Design review of a minibinder against a bacterial MPN domain-containing protein

Target sequence: MLNKDALEKIYNHSLQGYPNECCGIVTGDEMGITIVHKCRNIQDELHKKDPERYSRDARTAYHIDPKEMLNIFKDAEKKGLKVIAFYHSHPDHAAYFSQEDVDLAMFGDEPSYPDAEYIVISVFNGRVNEVTSFKWDESKKCFQKRIII

Starting binder sequence: QSNEEYAKIYAKILIGFLELLDEDEDEISVPILVDKDGNEIYFRAKKSDKTIEQIGKEVLEKIEKNPGAASALAQ

This is the structural model for those sequences.
Amino acid sequence: MLNKDALEKIYNHSLQGYPNECCGIVTGDEMGITIVHKCRNIQDELHKKDPERYSRDARTAYHIDPKEMLNIFKDAEKKGLKVIAFYHSHPDHAAYFSQEDVDLAMFGDEPSYPDAEYIVISVFNGRVNEVTSFKWDESKKCFQKRIII
Amino acid sequence: QSNEEYAKIYAKILIGFLELLDEDEDEISVPILVDKDGNEIYFRAKKSDKTIEQIGKEVLEKIEKNPGAASALAQ
Repeated sequence: MLNKDALEKIYNHSLQGYPNECCGIVTGDEMGITIVHKCRNIQDELHKKDPERYSRDARTAYHIDPKEMLNIFKDAEKKGLKVIAFYHSHPDHAAYFSQEDVDLAMFGDEPSYPDAEYIVISVFNGRVNEVTSFKWDESKKCFQKRIII
Repeated sequence: QSNEEYAKIYAKILIGFLELLDEDEDEISVPILVDKDGNEIYFRAKKSDKTIEQIGKEVLEKIEKNPGAASALAQ
């Protein structure tokens, strides 16, 4: 589970992004090093370019900027860190893990990051409402929910 | 990181870049390997109906055709 300092950065990012979904990546190691990478949500750009494929805008959907993702993975490799979590916020909605969230986390029938947590922050105007973590359970072949707040 | 794990990462990144291309662009080149001399080896991806798995297989094939090169992520 992420430390308090990392969670506070994630919560502040979600509040600052309201009413848009925010997103990001957390890297870390076994020694307790933890880096929160705040990412651009490119969903509005995708919606504008291809509204049939990306029917929702950044208020109800997210995609992490691929340039930032590439740079974050390169930084993690250089520092000997691993991806330990992804996060995104749900403005004005509960902290559930939708089928779209599952699809983004998958590579075919397998999770892209089986050891990572997916943290969802339900945020209303001016406050964090609830926070959940989702992690792949290999035995059940699904994501399992854990309540943080 | 295994070659298969790098290929999965690159496939996700490539799809993201392809989806952001302007209307008059139809391909992108991303460095995926660096050879022993420091030369970058690019993967060329075009807009298509390919799935993330198909792109991942093509990236993996490119990696395996270049033994002795390292992932560009590890540089």

All structures and binding outcomes described here were predicted by computation, and none was measured in a laboratory.

Round 1 put valine in place of the binder's Leu73, a loop residue resting against the target's Phe73 and Lys74. The design was far inferior to the starting reference by the score. Valine kept both contacts and added Glu77, but packing was lost at the target's distant Tyr54 and Phe107, suggesting that the shorter side chain shifted how the binder sat.

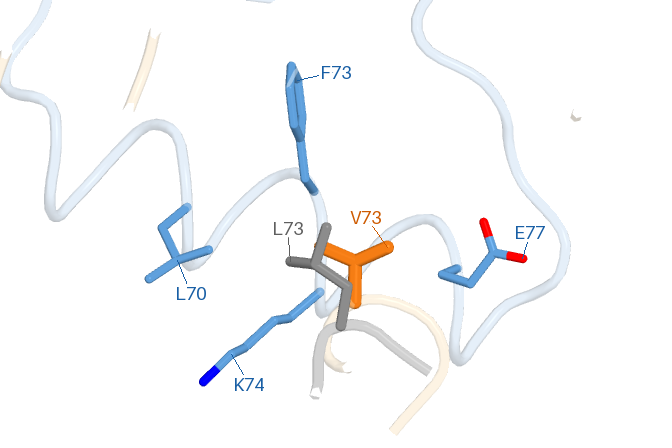
Valine in place of Leu73 near the target's Phe73, Lys74 and Glu77, with the old side chain gray, the new orange and target residues blue. These views use one predicted model apiece and draw its polar contacts as dashes; the text follows the consensus of the predictions, so the two can differ.

Round 2 tried aspartate in place of Glu19, proline in place of Asp22 and valine in place of Ile55. Glu19, in the first helix, engaged the target's Arg53 and Tyr54, Asp22 paired with its Lys49, and Ile55 had no lasting contact. By the score the design was level with the reference, which stayed. Aspartate preserved glutamate's interactions, and new packing between the binder's Leu20 and the target's Leu46 may have offset the lost Lys49 salt bridge.

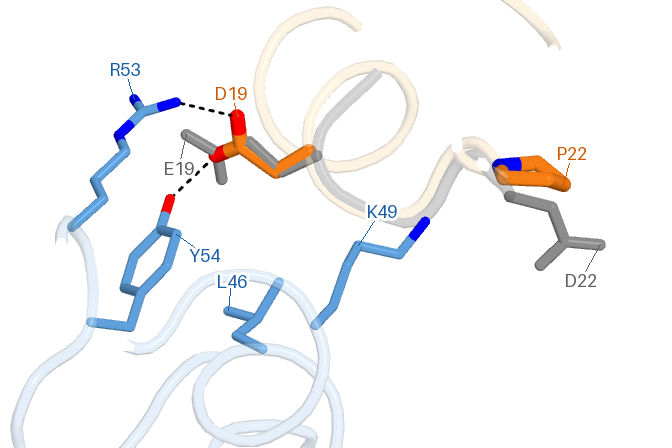
Aspartate in place of Glu19 and proline in place of Asp22, with the target's Lys49, Arg53 and Tyr54.

Round 3 combined valine in place of Phe17, which lay against the target's Pro66 and Lys67, with tryptophan in place of Leu73, beside its Phe73 and Lys74. The result was far inferior by the score. Valine kept its partners and tryptophan added Leu70 and Glu77, but the first helix lost hydrogen bonds to Glu77 and Tyr54, perhaps displaced by the bulky ring.

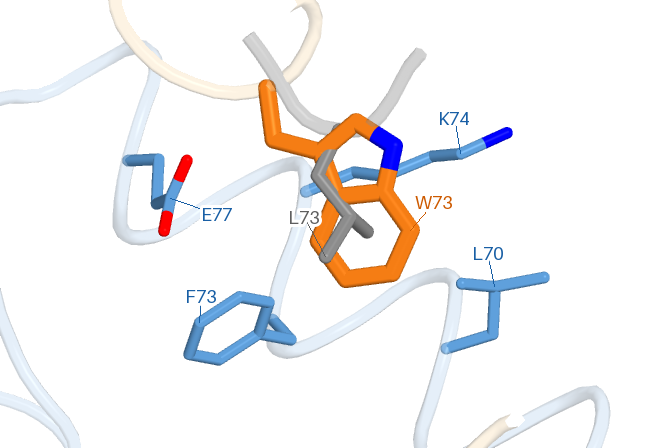
Tryptophan in place of Leu73, with the target's Leu70, Phe73, Lys74 and Glu77.

Round 4 tested phenylalanine in place of Leu73, again changing the partner of the target's Phe73 and Lys74. It proved inferior by the score. The ring gained Leu70 and Glu77 but left Lys74, and the binder's Tyr6 stopped packing against Glu77. Leucine's shape apparently mattered beyond its hydrophobicity.

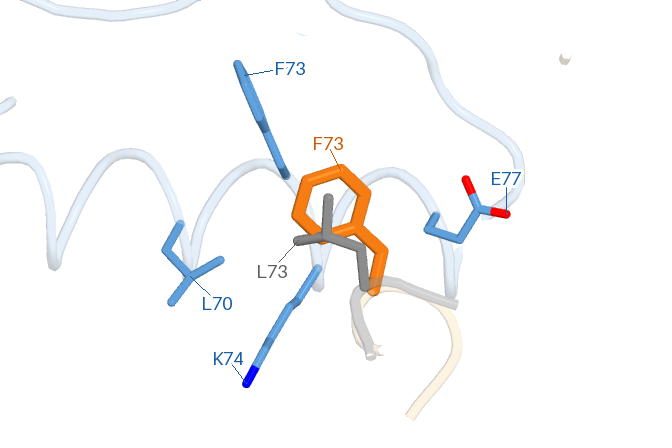
Phenylalanine in place of Leu73, with the target's Leu70, Phe73, Lys74 and Glu77.

Round 5 introduced phenylalanine in place of Tyr6, glutamate in place of Asp22 and phenylalanine in place of Ile52. The old residues had, respectively, hydrogen-bonded to the target's Glu77, paired with its Lys49 and leaned on its Phe107. By the score this was far inferior. Phe52 added contact with Met106, but Glu22 only grazed Lys49, and Phe6, lacking the hydroxyl, lost Glu77 entirely, a plausible contributor to the decline.

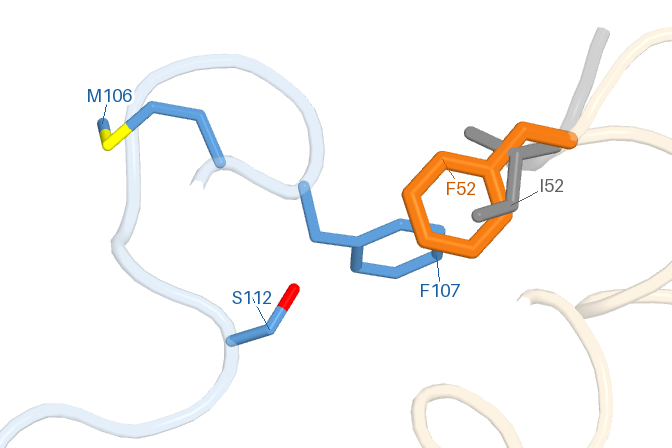
Phenylalanine in place of Ile52, with the target's Met106 and Phe107.

Round 6 paired arginine in place of Glu4, which had no lasting contact, with aspartate in place of Glu19, the partner of the target's Arg53 and Tyr54. The design was superior by the score and became the reference. Asp19 kept those interactions, Arg4 formed a salt bridge with the target's Glu110, and the binder's Lys8 and Leu20 gained contacts. A positive charge probably suited this acidic loop, though neither change was tested alone.

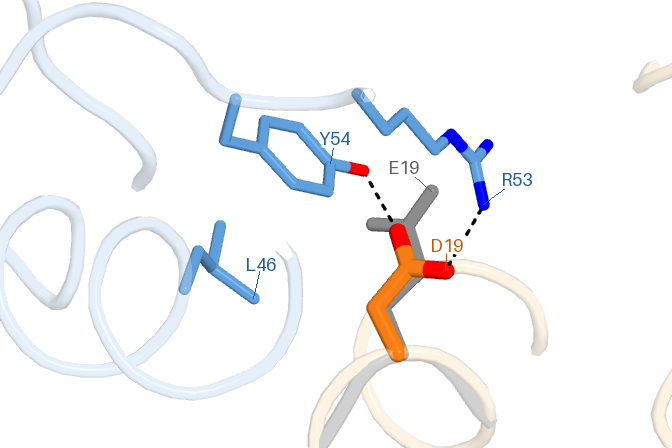
Aspartate in place of Glu19, with the target's Leu46, Arg53 and Tyr54.

Round 7 placed phenylalanine in place of Leu21 and methionine in place of Ala74, loop residues that merely brushed the target's Lys49 and Glu77. The pair was far inferior by the score. Both new side chains remained marginal, and the contacts did not explain the drop.

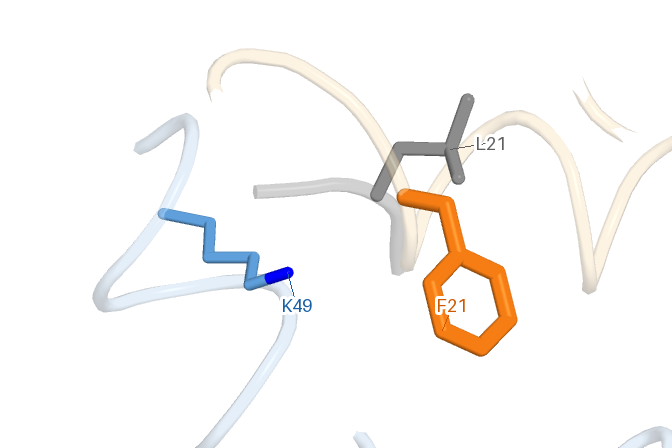
Phenylalanine in place of Leu21, with the target's Lys49.

Round 8 used lysine in place of Arg4, which paired with the target's Glu110, and tyrosine in place of Glu53, which lay against its Phe107 and hydrogen-bonded to the Gly108 backbone. By the score the design was inferior. Lys4 made no lasting contact, and Tyr53 kept the packing without the hydrogen bond, so either polar loss may have contributed.

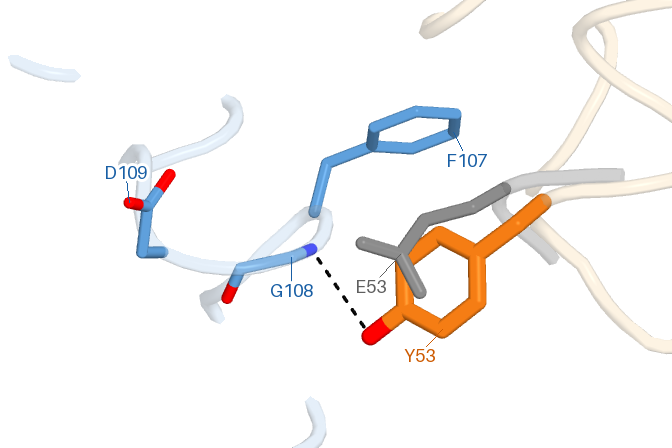
Tyrosine in place of Glu53, with the target's Phe107 and Gly108.

Round 9 tried leucine in place of Arg4, the partner of the target's Glu110, and glutamate in place of Asp19, the partner of its Arg53 and Tyr54. The score was essentially unchanged, and the reference stayed. Leu4 skimmed Phe107, while Glu19 retained only packing against Tyr54. Both salt bridges had gone, so neither appeared indispensable.

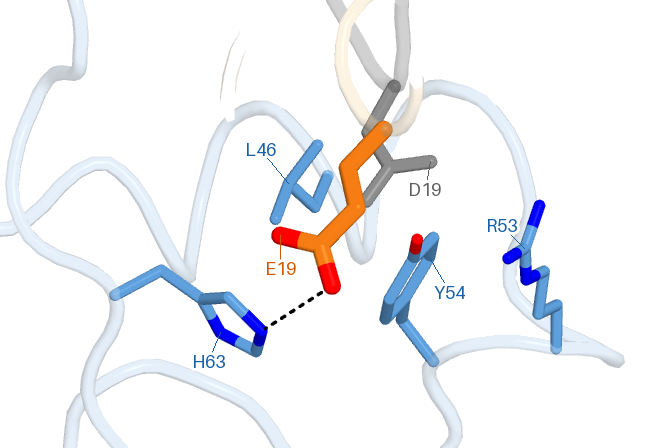
Glutamate in place of Asp19, with the target's Arg53 and Tyr54.

Round 10 put alanine in place of Tyr10, a first-helix residue in faint contact with the target's Leu70. This was far inferior by the score. Alanine made no lasting contact, and the binder's Tyr6 lost its hydrogen bond to Glu77. The ring at position 10 may have supported the binder's fold or positioned its neighbors.

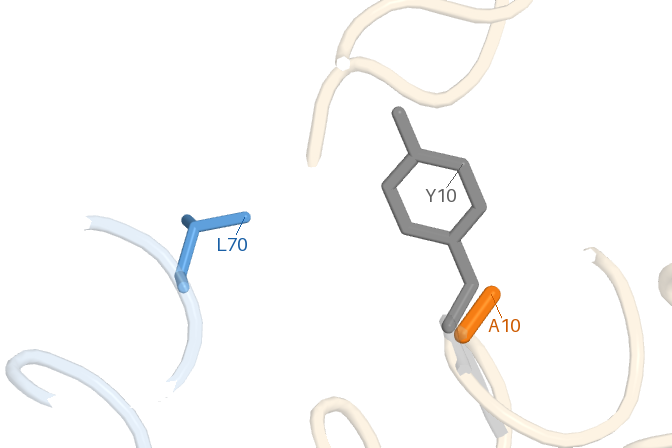
Alanine in place of Tyr10, with the target's Leu70.

Round 11 combined glycine in place of Arg4, which paired with the target's Glu110, and leucine in place of Tyr10, at the edge of its Leu70. By the score the outcome was far inferior. Neither replacement held a contact, Tyr6 again lost its hydrogen bond, and the binder's Lys8 left Pro111 and Ser112. Leucine seemed a poor substitute for the ring, although glycine could also have loosened the helix.

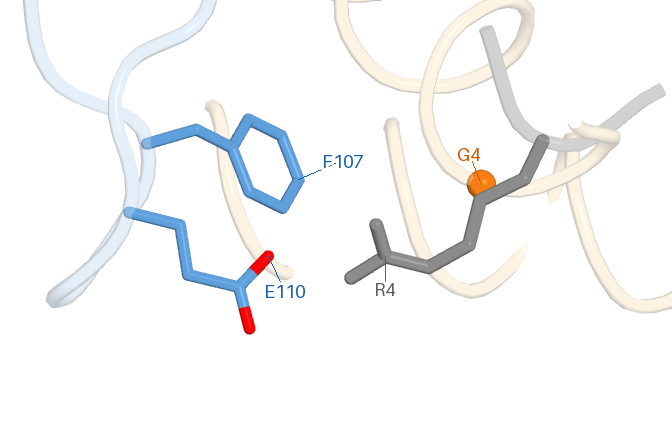
Glycine in place of Arg4, with the target's Phe107 and Glu110.

Round 12 brought tyrosine in place of Lys8, arginine in place of Leu20 and lysine in place of Glu53. Lys8 had touched the target's Phe107, Pro111 and Ser112, Leu20 had nestled among its Ile42, Leu46 and Pro66, and Glu53 had met Phe107 and Gly108. The design was far inferior by the score and adopted a different pose. Tyr8 now faced Leu70, Phe73 and Glu77, while Arg20 and Lys53 were largely disengaged. Putting a charge into leucine's hydrophobic site was one likely cause.

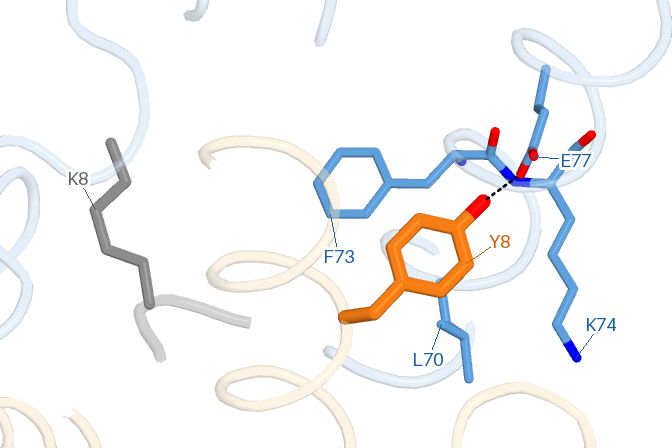
Tyrosine in place of Lys8, with the target's Leu70, Phe73 and Glu77 and the old binder overlaid on the new pose.

Round 13 tested glutamate in place of Leu73, beside the target's Phe73 and Lys74, and methionine in place of Gln75, which had no lasting contact. Together they were far inferior by the score. Met75 found no partner, and the new glutamate only grazed Glu77, probably trading useful packing for charge repulsion.

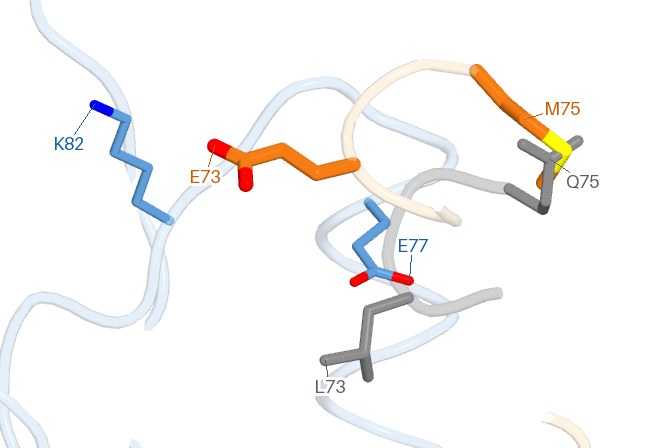
Glutamate in place of Leu73 and methionine in place of Gln75, with the target's Glu77 and Lys82 and the old binder overlaid on the new pose.

Round 14 introduced valine in place of Tyr6, serine in place of Phe17 and glutamine in place of Leu73. These residues had engaged the target's Glu77, its Pro66 and Lys67, and its Phe73 and Lys74, respectively. By the score the design was far inferior. Val6 met Phe73 instead, while Ser17 and Gln73 made only glancing contacts, presumably leaving the target's helix poorly covered.

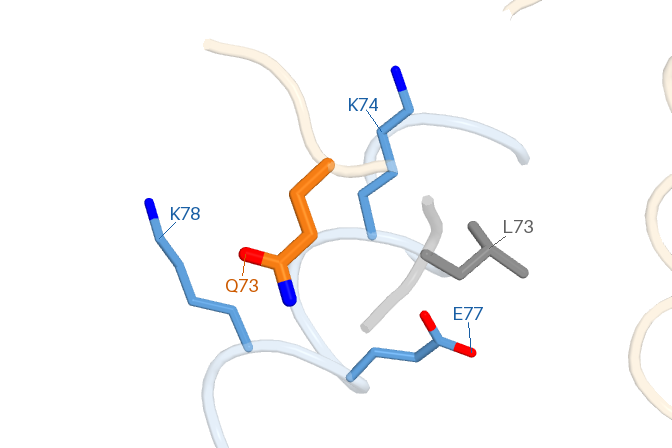
Glutamine in place of Leu73, with the target's Lys74, Glu77 and Lys78 and the old binder overlaid on the new pose.

Round 15 put glutamine in place of Lys12, which hydrogen-bonded to the target's Leu104 backbone and rested against its Tyr113. The design was superior by the score and became the reference. Gln12 lay against Met69 and hydrogen-bonded to Tyr113, which the binder's Ile9 now also touched. A neutral amide probably suited this partly hydrophobic site better than a charge.

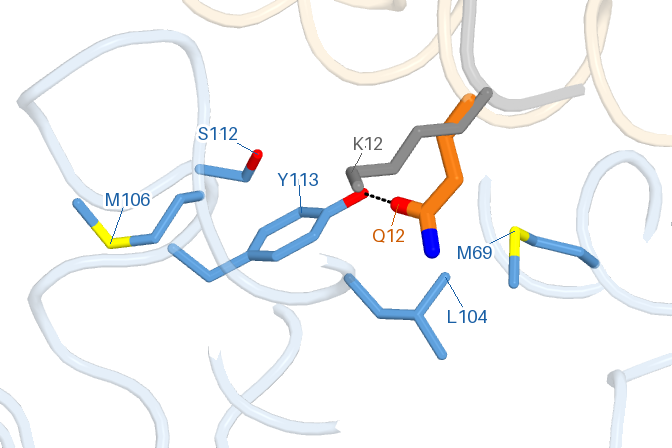
Glutamine in place of Lys12, with the target's Met69, Leu104 and Tyr113.

Round 16 tried aspartate in place of Glu23, phenylalanine in place of Ile28 and serine in place of Lys46, loop and strand residues without lasting target contacts. The set was inferior by the score. None gained a partner, and the backbone hydrogen bond to the target's Lys49 moved from the binder's Leu20 to Leu21, which hardly explained the result.

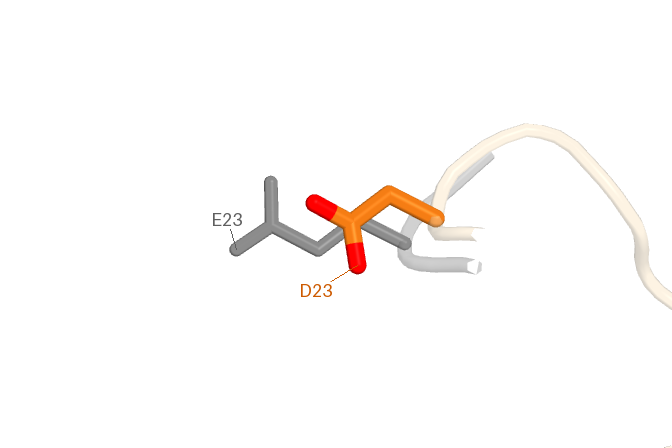
Aspartate in place of Glu23, with no target residue near enough to draw.

Round 17 combined lysine in place of Ile15, methionine in place of Val30 and serine in place of Ala74. The first two had no lasting contact, and Ala74 brushed the target's Glu77. Superior by the score, this design became the reference. Met30 and Ser74 only grazed Leu70 and Glu77, and Lys15 sat near the like-charged Arg53. The benefit may have been indirect, since the binder's Asp49 now paired with Arg53 and its Ile52 regained contact with Phe107.

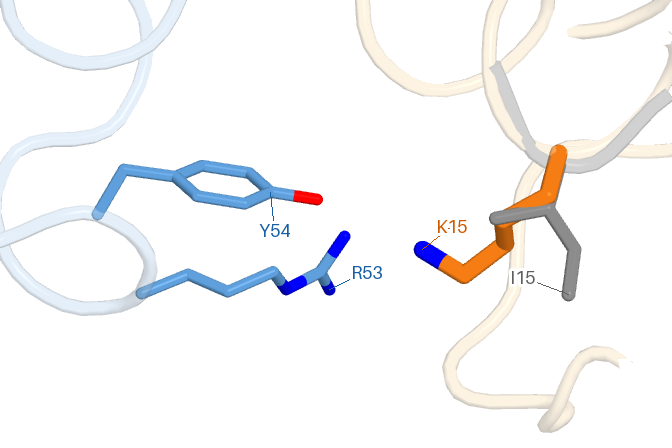
Lysine in place of Ile15, with the target's Arg53 and Tyr54.

Round 18 used arginine in place of Ser74, at the fringe of the target's Glu77. By the score it was comparable to the reference and was not kept. Arg74 formed a salt bridge with Glu77, but such a pair on a flexible tail probably added little.

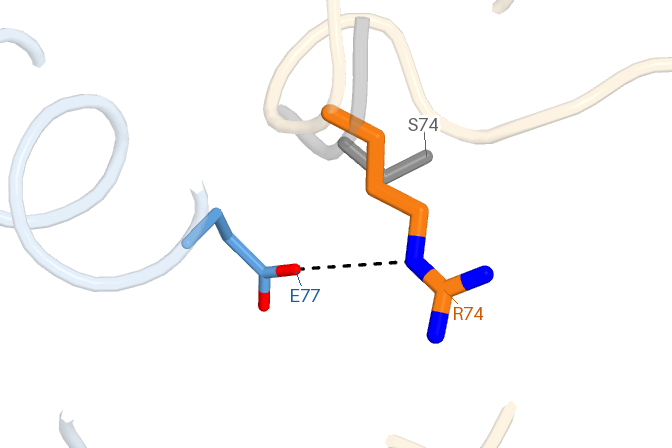
Arginine in place of Ser74, with the target's Glu77.

Round 19 put proline in place of Ile9, which sat against the target's Phe73 and Tyr113. It was far inferior by the score. Proline retained only Phe73, and the binder's Tyr6 and Gln12 lost their hydrogen bonds to Glu77 and Tyr113. Lacking a backbone hydrogen-bond donor, proline probably distorted the first helix.

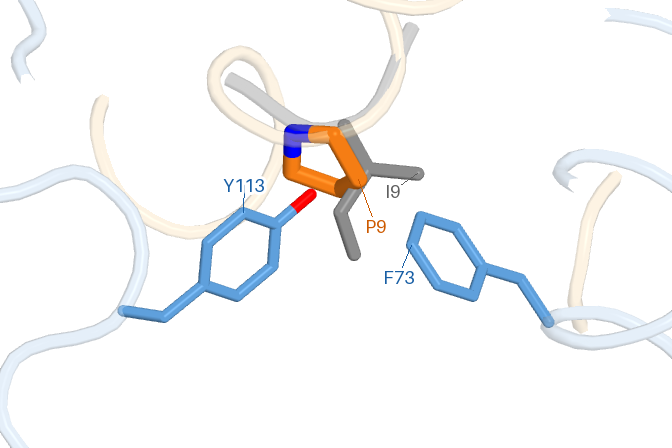
Proline in place of Ile9, with the target's Phe73 and Tyr113.

The best design came from round 17, carrying Arg4, Gln12, Lys15, Asp19, Met30 and Ser74. It was far superior to the start by the score, with a confidently predicted interface.

Final binder sequence: QSNREYAKIYAQILKGFLDLLDEDEDEISMPILVDKDGNEIYFRAKKSDKTIEQIGKEVLEKIEKNPGAASALSQ

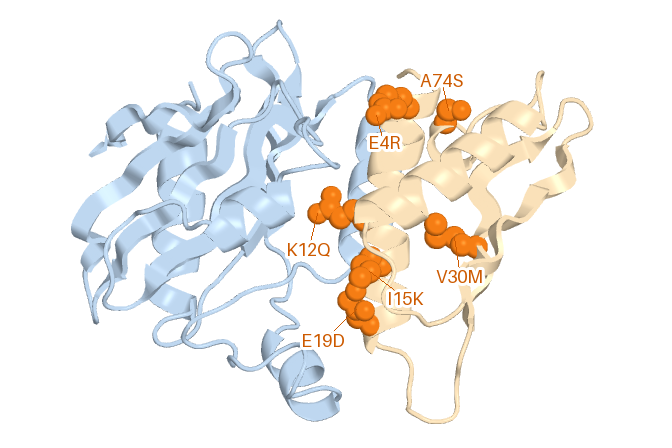
The final complex, with the target pale blue, the binder pale orange and side chains differing from the start as orange spheres.

The predictions favored an intact first helix laying Ile9, Ile13, Phe17 and Leu20 across the target's hydrophobic surface, which included Ile42, Leu46, Pro66, Met69, Leu70, Phe73 and Tyr113. They favored tyrosine at binder position 6 to hydrogen-bond with Glu77, tyrosine at 10 as likely support, neutral glutamine at 12, and leucine at 73 over every replacement tried. Around this core, the best model placed the binder's Arg4 and Lys8 at the target's Glu110, acidic residues at its Lys49 and Arg53, and the binder's Ile52 and Glu53 against Phe107, although individual salt bridges appeared dispensable. The predictions argued against proline within the first helix and, less directly, against charge at position 20 or small residues at 17, both tested only alongside other changes.